# Side-chain swaps in a nanobody against a Deefgea BTB domain-containing protein

The target was a BTB domain-containing protein from Deefgea: MAEIKLKRTTWRGAILLEGTEPLMVKVSQASENQLELTSPNALPLDVVMRFYLDVLDASRKNHEYIPMKVKVAESVLVASAHVFRSKLKITQIDEKPLAMLKTALDALN

The starting nanobody, numbered sequentially along its chain, was: QVQLQESGGGLVQAGGSLRLSCAASGSLSSTSITTWYRQAPGKQREWVATMIGNRAVGYASSVEGRFTLSRDNAKNTVYLQMNSLKPEDTAVYYCNLYQYDVNYWGQGTQVTVSS

Here is the predicted structure of the unmutated complex.
């Protein structure tokens, strides 16, 4: 199986847990099945969370949302920056959102 | 620069309804985030509901099933429909708009629910 490479991004997103305020995050790297992001708060491990990824569309002039479900695989506190750096797996993404993600990833290079 | 104005608050009896409006002076983007908060006297401000673009994405458990977000793009306005109001919903309600890395706040609108 070919390894999918993470690409550097300046994207942003929102992490949603039921009954709680959305958490705004910065996405530093992404692929078709993984995200690396920073957040001001610790994220729960092994909890499936809804996620909205804010990307530029094909025209590179308009922003679009890509909805998905994610789970935190790893997380570390970066004490000097007072942020948490986390690696997330994309556990569920529908066909149309996935096509949007692939298009946005292709535009990064 | 966007300015926000909340309206629609007032006094209502328990079980009643109110619709709050959060009107923006400029266009709301398709990825704008509108959040309602409320603050009762002597309490910390609490999250109520959040809309991303035209999609309501979450409600506080205390209001879920009773409050509904909607948006009118032609009027650049987000609405919070509040049904089955309870005395514990009494608070000043604030609208926040997050758009292009900037947070904009309104002045708040008072909601008072009598028993």
């Amino acid at each position: 199986m070919a390894e999918i490479k993470l690409k550097r991004t300046t994207w942003r997103g929102a992490i949603l847990l039921e009954g709680t305020e959305p958490l705004m995050v910065k996405v530093s790297q992404a692929s078709e099945n993984q995200l690396e992001l920073t957040s001001p708060n610790a994220l729960p491990l092994d909890v499936v969370m809804r996620f909205y990824l804010d990307v530029l569309d094909a025209s590179r002039k308009n922003h679009e949302y890509i909805p998905m479900k994610v789970k935190v695989a790893e997380s570390v506190l970066v004490a000097s920056a007072h942020v948490f750096r986390s690696k997330l797996k994309i556990t569920q993404i529908d066909e149309k959102p996935l096509a949007m993600l692939k298009t946005a990833l292709d535009a990064l290079n | 620069q966007v300015q926000l104005q909340e309206s629609g608050g007032g006094l209502v009896q328990a079980g009643g309804s109110l619709r709050l409006s959060c009107a923006a002076s400029g266009s709301l983007s398709s990825t704008s985030i509108t959040t309602w908060y409320r603050q009762a006297p002597g309490k910390q401000r609490e999250w109520v509901a959040t809309m991303i673009g035209n999609r309501a994405v979450g409600y506080a458990s205390s209001v879920e099933g009773r409050f509904t977000l909607s948006r009118d793009n032609a009027k650049n306005t987000v609405y919070l429909q509040m049904n089955s109001l309870k005395p514990e919903d009494t608070a000043v309600y604030y609208c926040n708009l997050y758009q292009y890395d900037v947070n904009y706040w309104g002045q708040g609108t008072q909601v008072t629910v009598s028993s």

All structures were computed rather than measured, as was every verdict on whether a swap strengthened, weakened or preserved binding.

## Thr31Arg/Thr50Val

With Thr31Arg/Thr50Val, predicted binding got worse than for the starting design, our first reference. The binder's Thr31, in CDR1, had nestled against target Asp54, His63, Glu64 and Tyr65, with a backbone hydrogen bond to Tyr65. Its Thr50, in CDR2, had rested on target Pro22. The variant could not be placed reliably, so crowding by the long arginine was only a guess.

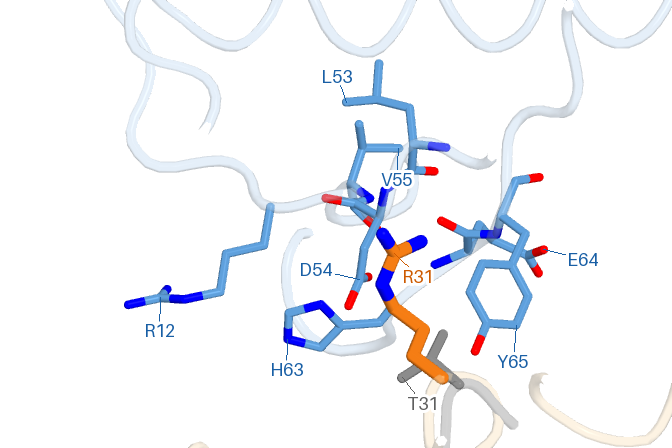
Thr31Arg laid onto the earlier pose near target Asp54, His63, Glu64 and Tyr65, with the old side chain gray, the new one orange and target residues blue. Dashes in these pictures mark polar contacts in a single prediction; a bond that most other predictions lack is treated as absent in the text.

## Val57Leu/Tyr98Trp

Val57Leu/Tyr98Trp was modelled as unfavorable. In CDR2, leucine kept valine's contact with target Tyr52 but lost Leu16 and a backbone hydrogen bond to Arg50. In CDR3, tryptophan lay on target Met24 as tyrosine had. Binder Arg55 gained target Tyr65, but CDR1 loosened its hold on His63 and Asp54, suggesting that the larger residues had shifted the fit.

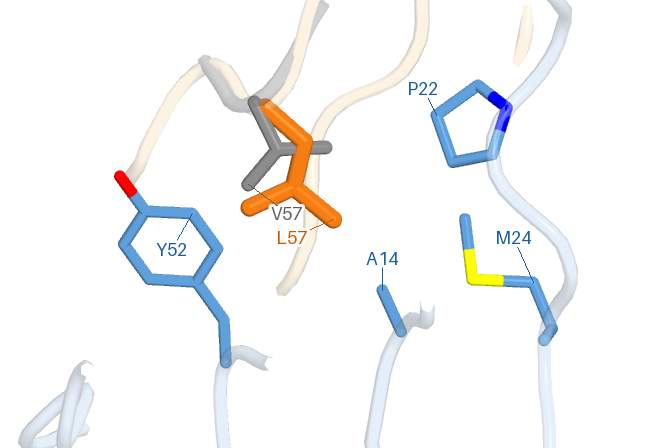
Val57Leu near target Pro22, Met24 and Tyr52, with the old binder laid onto the new pose.

## Thr31Val/Thr50Val

For the Thr31Val/Thr50Val variant, the computed strength of binding shrank. Valine has threonine's shape without its hydroxyl, and binder Val31 kept its other contacts while losing target Asp54. Val50 stayed on target Pro22, although the framework's Trp47 slipped off it. The hydroxyl at 31 may have mattered, but the paired swap left that open.

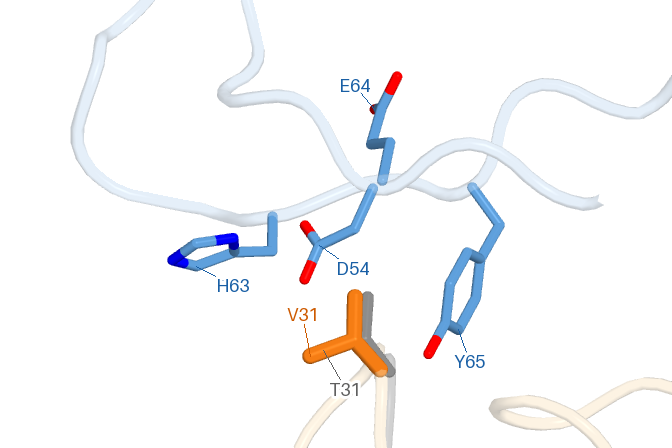
Thr31Val beside target Asp54, His63, Glu64 and Tyr65.

## Ile52Lys/Tyr59Leu

The Ile52Lys/Tyr59Leu form was predicted to grip the target far less tightly. In CDR2, Ile52 had leaned on target Tyr52 and Tyr65, while Tyr59 only grazed target Gly19. No trustworthy pose emerged, though burying a charge in that aromatic patch would plausibly have been costly.

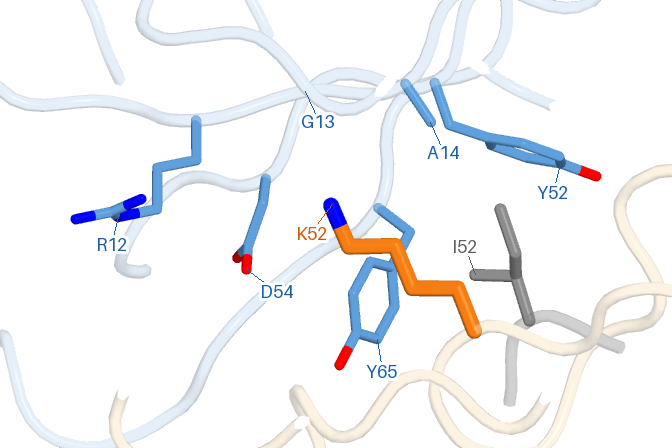
Ile52Lys among target Ala14, Tyr52, Asp54 and Tyr65.

## Ile52Leu

When it came to Ile52Leu, predicted binding got far better, and this design became the reference. Leucine met the same target residues, Tyr52 and Tyr65, and binder Asp101 even lost some packing against target Arg12. The contacts did not explain the gain. Perhaps branching one carbon farther from the backbone let the side chain sit more comfortably against the rings.

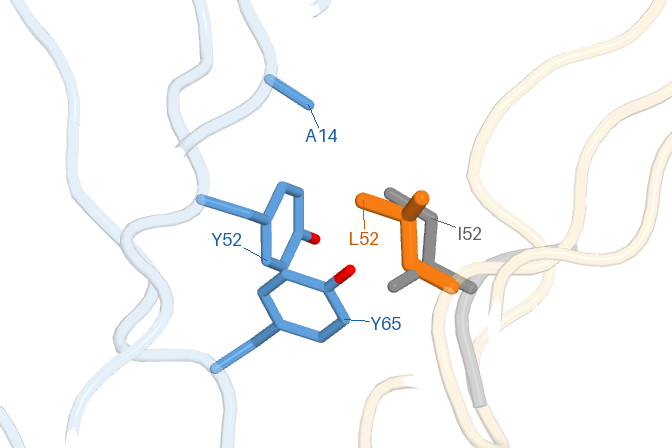
Ile52Leu beside target Ala14, Tyr52 and Tyr65.

## Thr31Tyr/Tyr59Ala

Thr31Tyr/Tyr59Ala came out strongly unfavorable in the prediction. In the new reference, binder Thr31 also hydrogen-bonded to target Asp54. Tyrosine still touched Asp54 and His63 but gave up that bond, Glu64 and Tyr65, and binder Ser30 lost its bond to the His63 backbone. Ala59 remained marginal, so the bulky ring at 31 was the likelier cause.

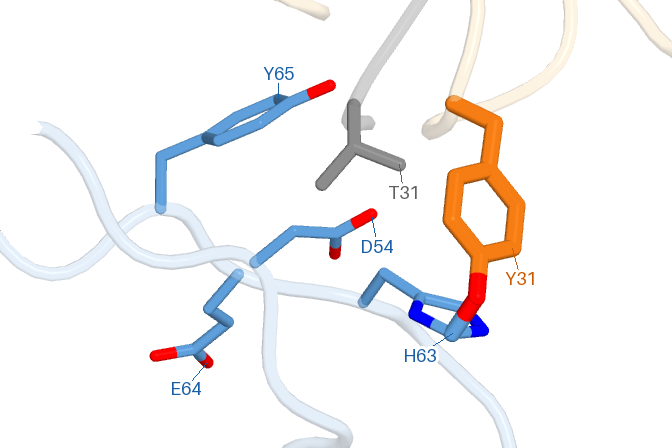
Thr31Tyr beside target Asp54, His63, Glu64 and Tyr65.

## Arg55Asn/Asp101Asn

For Arg55Asn/Asp101Asn, the expected strength of binding persisted, and the reference stayed. Asn55, in CDR2, lay against target Tyr52 as arginine had. In CDR3, Asp101's salt bridge to target Arg12 became a hydrogen bond, while the binder's own Glu64 came near the like-charged target Glu18. A neutral partner for Arg12 seemed tolerable here.

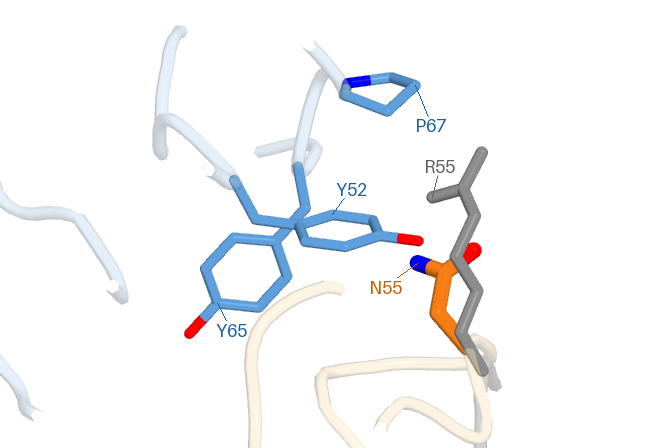
Arg55Asn near target Tyr52, Tyr65 and Pro67.

## Ser30Asn/Gly53Phe

The Ser30Asn/Gly53Phe form gripped less tightly in the model. Asn30 kept serine's bond to the backbone of target His63 and added packing there. In CDR2, Gly53 had brushed target Tyr65, but phenylalanine found no lasting partner. Binder Thr31 lost target Glu64, and Val57 its bond to target Arg50, possibly because replacing the glycine reshaped the loop.

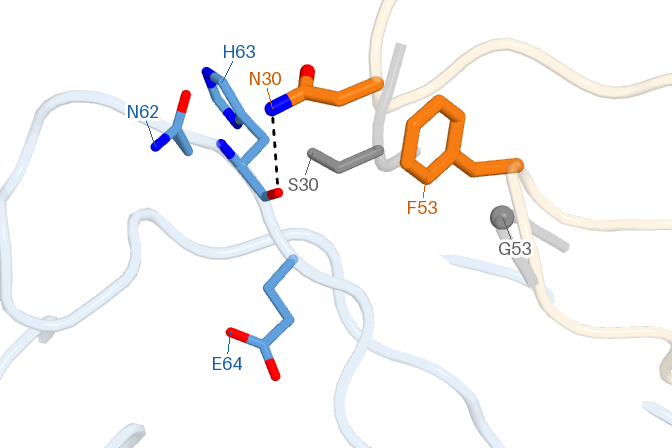
Ser30Asn/Gly53Phe with target Asn62, His63 and Glu64.

## Thr31Arg/Leu52His

With Thr31Arg/Leu52His, computed binding got far worse. Binder Arg31 kept only target His63 and approached Arg12, another positive charge. His52 left the faces of the target tyrosines for Met24 and Asp54, hydrogen-bonding to Asp54 and, through the backbone, to Tyr65. Binder Trp47 and Val57 also lost target Gly19 and Leu16. The new polar contacts apparently could not offset repulsion and lost packing.

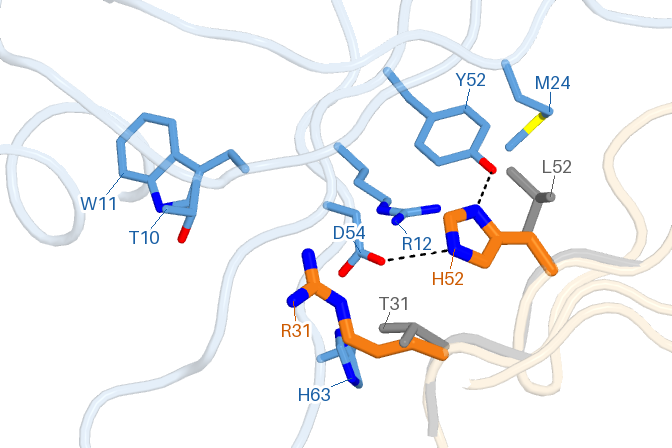
Thr31Arg/Leu52His near target Arg12, Met24, Tyr52, Asp54 and His63, with the old binder laid onto the new pose.

## Thr31Glu

Thr31Glu was computed to be unfavorable. Glutamate retained target His63 and the backbone bond to Tyr65, but lost the Asp54 hydrogen bond and the packing against Asp54, Glu64 and Tyr65. This step isolated position 31, and a longer, negative side chain probably suited its acidic neighbors poorly.

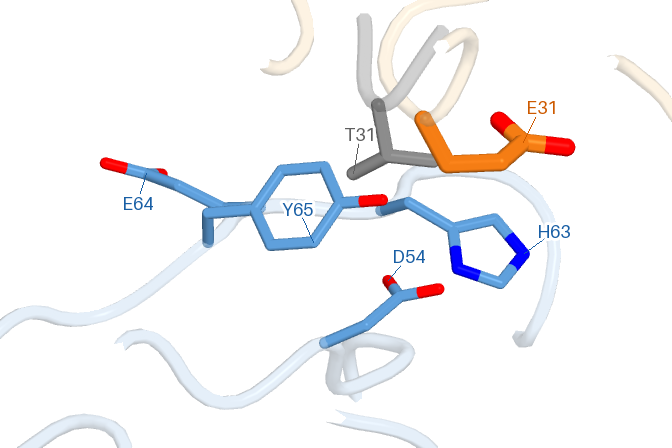
Thr31Glu beside target Asp54, His63, Glu64 and Tyr65.

## Thr31Tyr/Tyr59Thr

For Thr31Tyr/Tyr59Thr, the predicted strength of binding shrank sharply. Binder Tyr31 again touched only target Asp54 and His63, without threonine's hydrogen bonds, and Thr59 lost the faint contact with target Gly19. The repeat pointed toward position 31, although both tyrosine variants had also removed Tyr59.

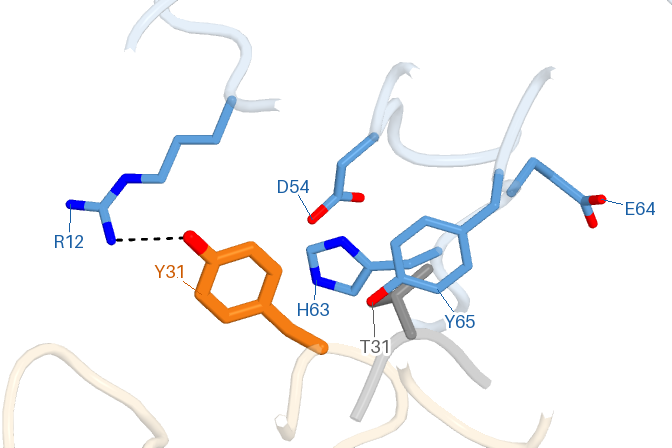
Thr31Tyr with target Arg12, Asp54, His63, Glu64 and Tyr65.

## Tyr98Trp/Asp101Asn

The Tyr98Trp/Asp101Asn form was expected to hold the target far less tightly. Binder Trp98 pressed on target Arg12, which tyrosine had only skimmed, while Asn101 replaced the salt bridge with a glancing contact. Asparagine had been tolerated earlier, when it hydrogen-bonded to Arg12, so the larger ring may have disturbed that pairing.

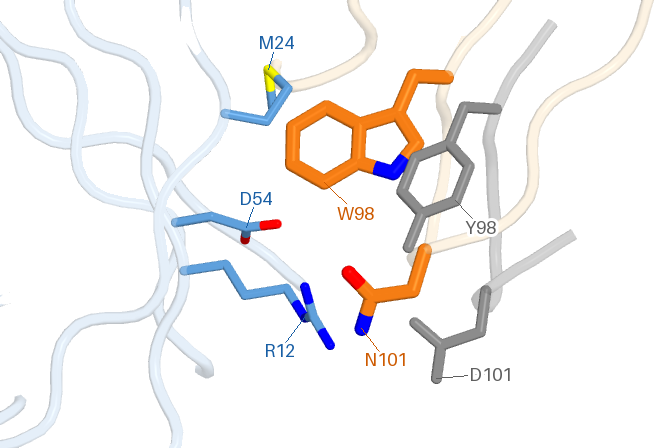
Tyr98Trp/Asp101Asn near target Arg12, Met24 and Asp54.

## Arg55Ile/Gly58Gln

When it came to Arg55Ile/Gly58Gln, modelled binding got better, and both swaps entered the reference. Ile55 covered target Tyr65 as well as Tyr52. Where CDR2's Gly58 had made no steady contact, glutamine lay against target Leu16 and Pro22 and hydrogen-bonded to the Leu17 backbone.

Binder Val57 gave up its contacts, but Leu52 gained target Ala14 and Leu16, and Ala56 reached target Tyr52. The loop seemed to have resettled over more nonpolar surface, though neither swap could be credited alone.

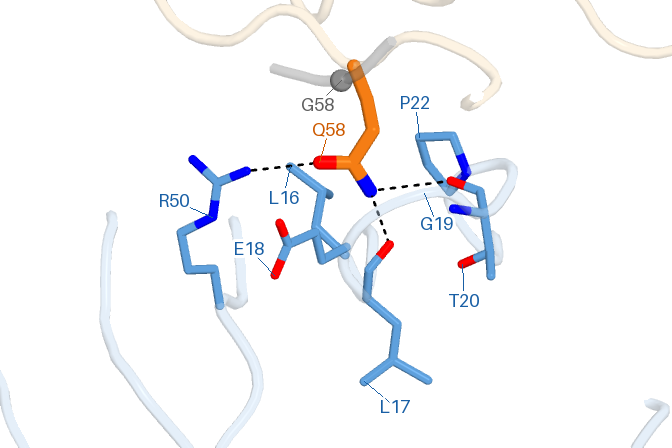
Gly58Gln beside target Leu16, Leu17, Thr20, Pro22 and Arg50.

## Leu52Tyr/Gln58Leu

Leu52Tyr/Gln58Leu was predicted to be highly unfavorable, and no dependable pose was found. Binder Leu52 had fitted among target Ala14, Leu16, Tyr52 and Tyr65, where a tyrosine may have been too large. Leucine at 58 also lacked the amide with which glutamine could bond to the target's loop.

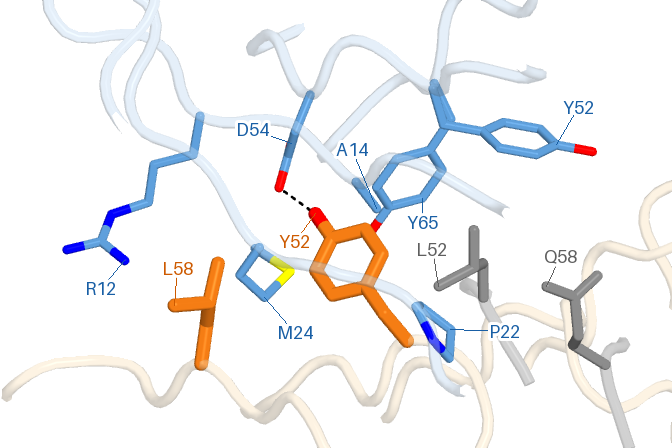
Leu52Tyr/Gln58Leu with target Ala14, Pro22, Met24, Tyr52 and Tyr65.

## Ser30Asn/Ile33Val

For Ser30Asn/Ile33Val, the computed strength of binding grew, and the pair was carried forward as the reference. In CDR1, Asn30 preserved the bond to the backbone of target His63, while Val33 only brushed target Met24 and Tyr65, where isoleucine had sat against Met24. These contacts offered no clear reason for the gain.

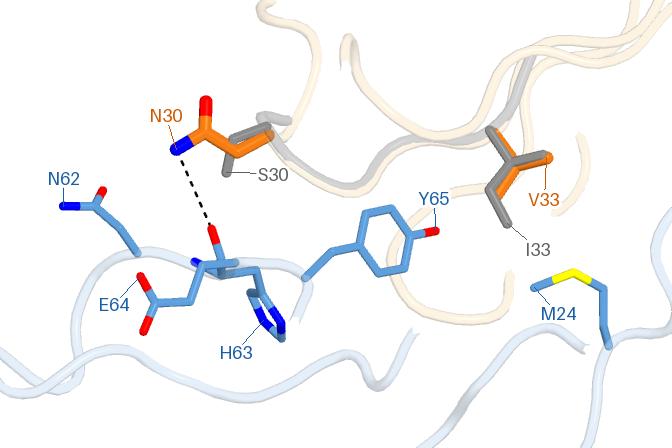
Ser30Asn/Ile33Val near target Met24, His63 and Tyr65.

## Tyr100Gly

The Tyr100Gly form gripped about as tightly in the prediction, and the reference was retained. This CDR3 tyrosine had by now only a fleeting contact with target His63, and glycine had none that lasted. The ring appeared to contribute little.

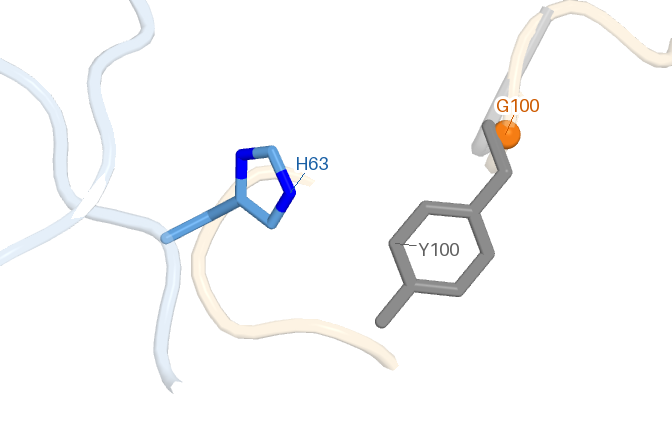
Tyr100Gly beside target His63.

## Leu52Phe

With Leu52Phe, expected binding got worse. Phenylalanine kept target Ala14, Leu16 and Tyr65 but traded Tyr52 for Pro22. Since both side chains were hydrophobic and nothing else was swapped, shape was the likely issue, with the flat ring fitting less well than leucine.

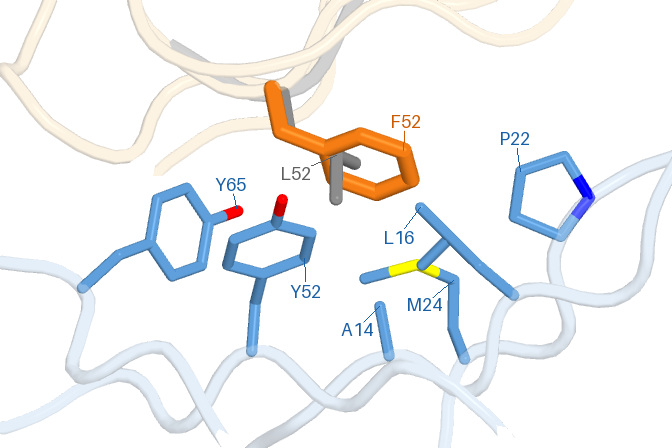
Leu52Phe among target Ala14, Leu16, Pro22, Tyr52 and Tyr65.

## Thr31Leu/Tyr59Thr

Thr31Leu/Tyr59Thr was unfavorable in the model. Leucine preserved threonine's packing and backbone bond but could not hydrogen-bond to target Asp54, and Thr59 stayed peripheral. Binder Asn30 exchanged its His63 bond for packing on target Glu64, Tyr98 left target Met24, and the binder's Glu64 approached target Glu18. Packing alone at 31 seemed insufficient, though other changes clouded the comparison.

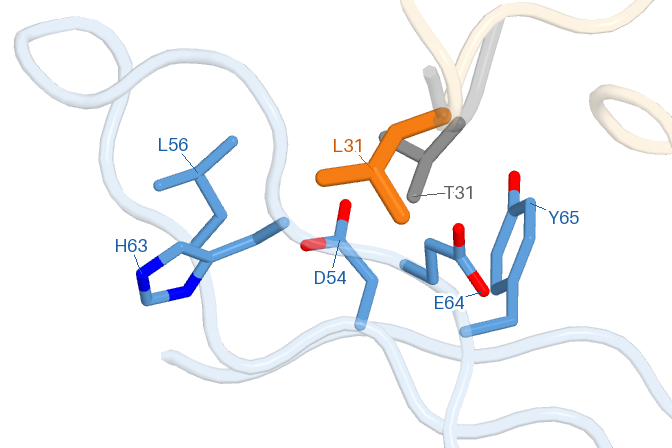
Thr31Leu beside target Asp54, His63, Glu64 and Tyr65.

## Thr31Asp/Thr50Asn

For Thr31Asp/Thr50Asn, the predicted strength of binding fell steeply, and no convincing pose remained. In the reference geometry, aspartate would have set a negative charge beside target Asp54 and Glu64, and asparagine a polar amide against Pro22. Either could have hurt.

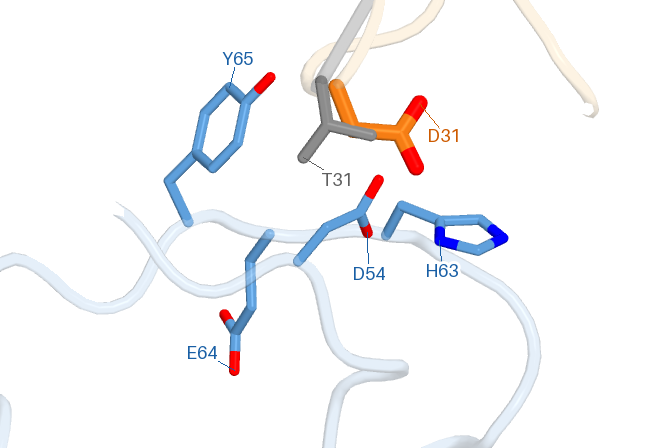
Thr31Asp laid onto the earlier pose beside target Asp54, His63, Glu64 and Tyr65.

## The final design and what the target wanted

The best design carried Ser30Asn/Ile33Val/Ile52Leu/Arg55Ile/Gly58Gln and was predicted to bind far better than the start, with a confidently modelled interface: QVQLQESGGGLVQAGGSLRLSCAASGSLSNTSVTTWYRQAPGKQREWVATMLGNIAVQYASSVEGRFTLSRDNAKNTVYLQMNSLKPEDTAVYYCNLYQYDVNYWGQGTQVTVSS

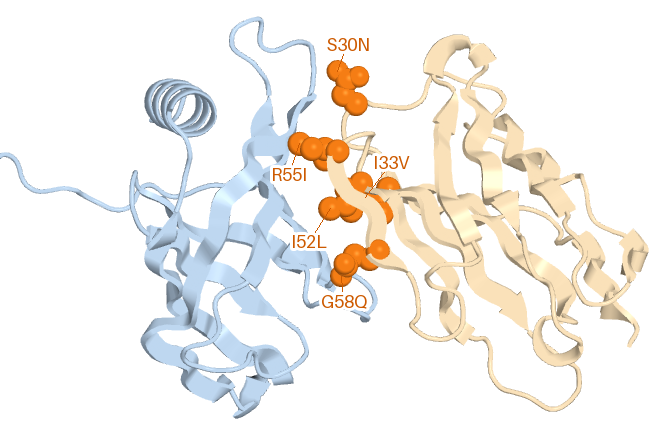
The whole final complex, with the target pale blue, the binder pale orange and the side chains that differ from the start as orange spheres.

The predictions favored aliphatic CDR2 side chains over the target's strand surface of Ala14, Leu16, Tyr52 and Tyr65. Leucine at binder position 52 was the clearest preference, beating isoleucine and phenylalanine directly, while variants with lysine, histidine or tyrosine there fared badly. Ile55 and Ala56 extended that cover. Gln58 combined packing with hydrogen bonds, in the final model to target Arg50 and the backbones of Leu17 and Thr20.

In CDR1 they favored the small, neutral Thr31, bonded to target Asp54 and Tyr65. Every variant replacing it did worse, whether the newcomer was charged, bulky or nonpolar, although only glutamate was tested alone. Asn30 and Val33 were favored as a pair.

The favored design also kept framework Tyr37 bonded to target Glu21, Trp47 along the Gly19 to Pro22 loop, and Thr50 on Pro22. In CDR3, Tyr98 lay on target Met24 and Asp101 paired with Arg12, whereas the ring at 100 was dispensable. Overall, the predictions favored a close fit and a polar partner for Arg12, and argued against designs that added large rings at 31, 52, 53 or 98, or charge at 31 or 52.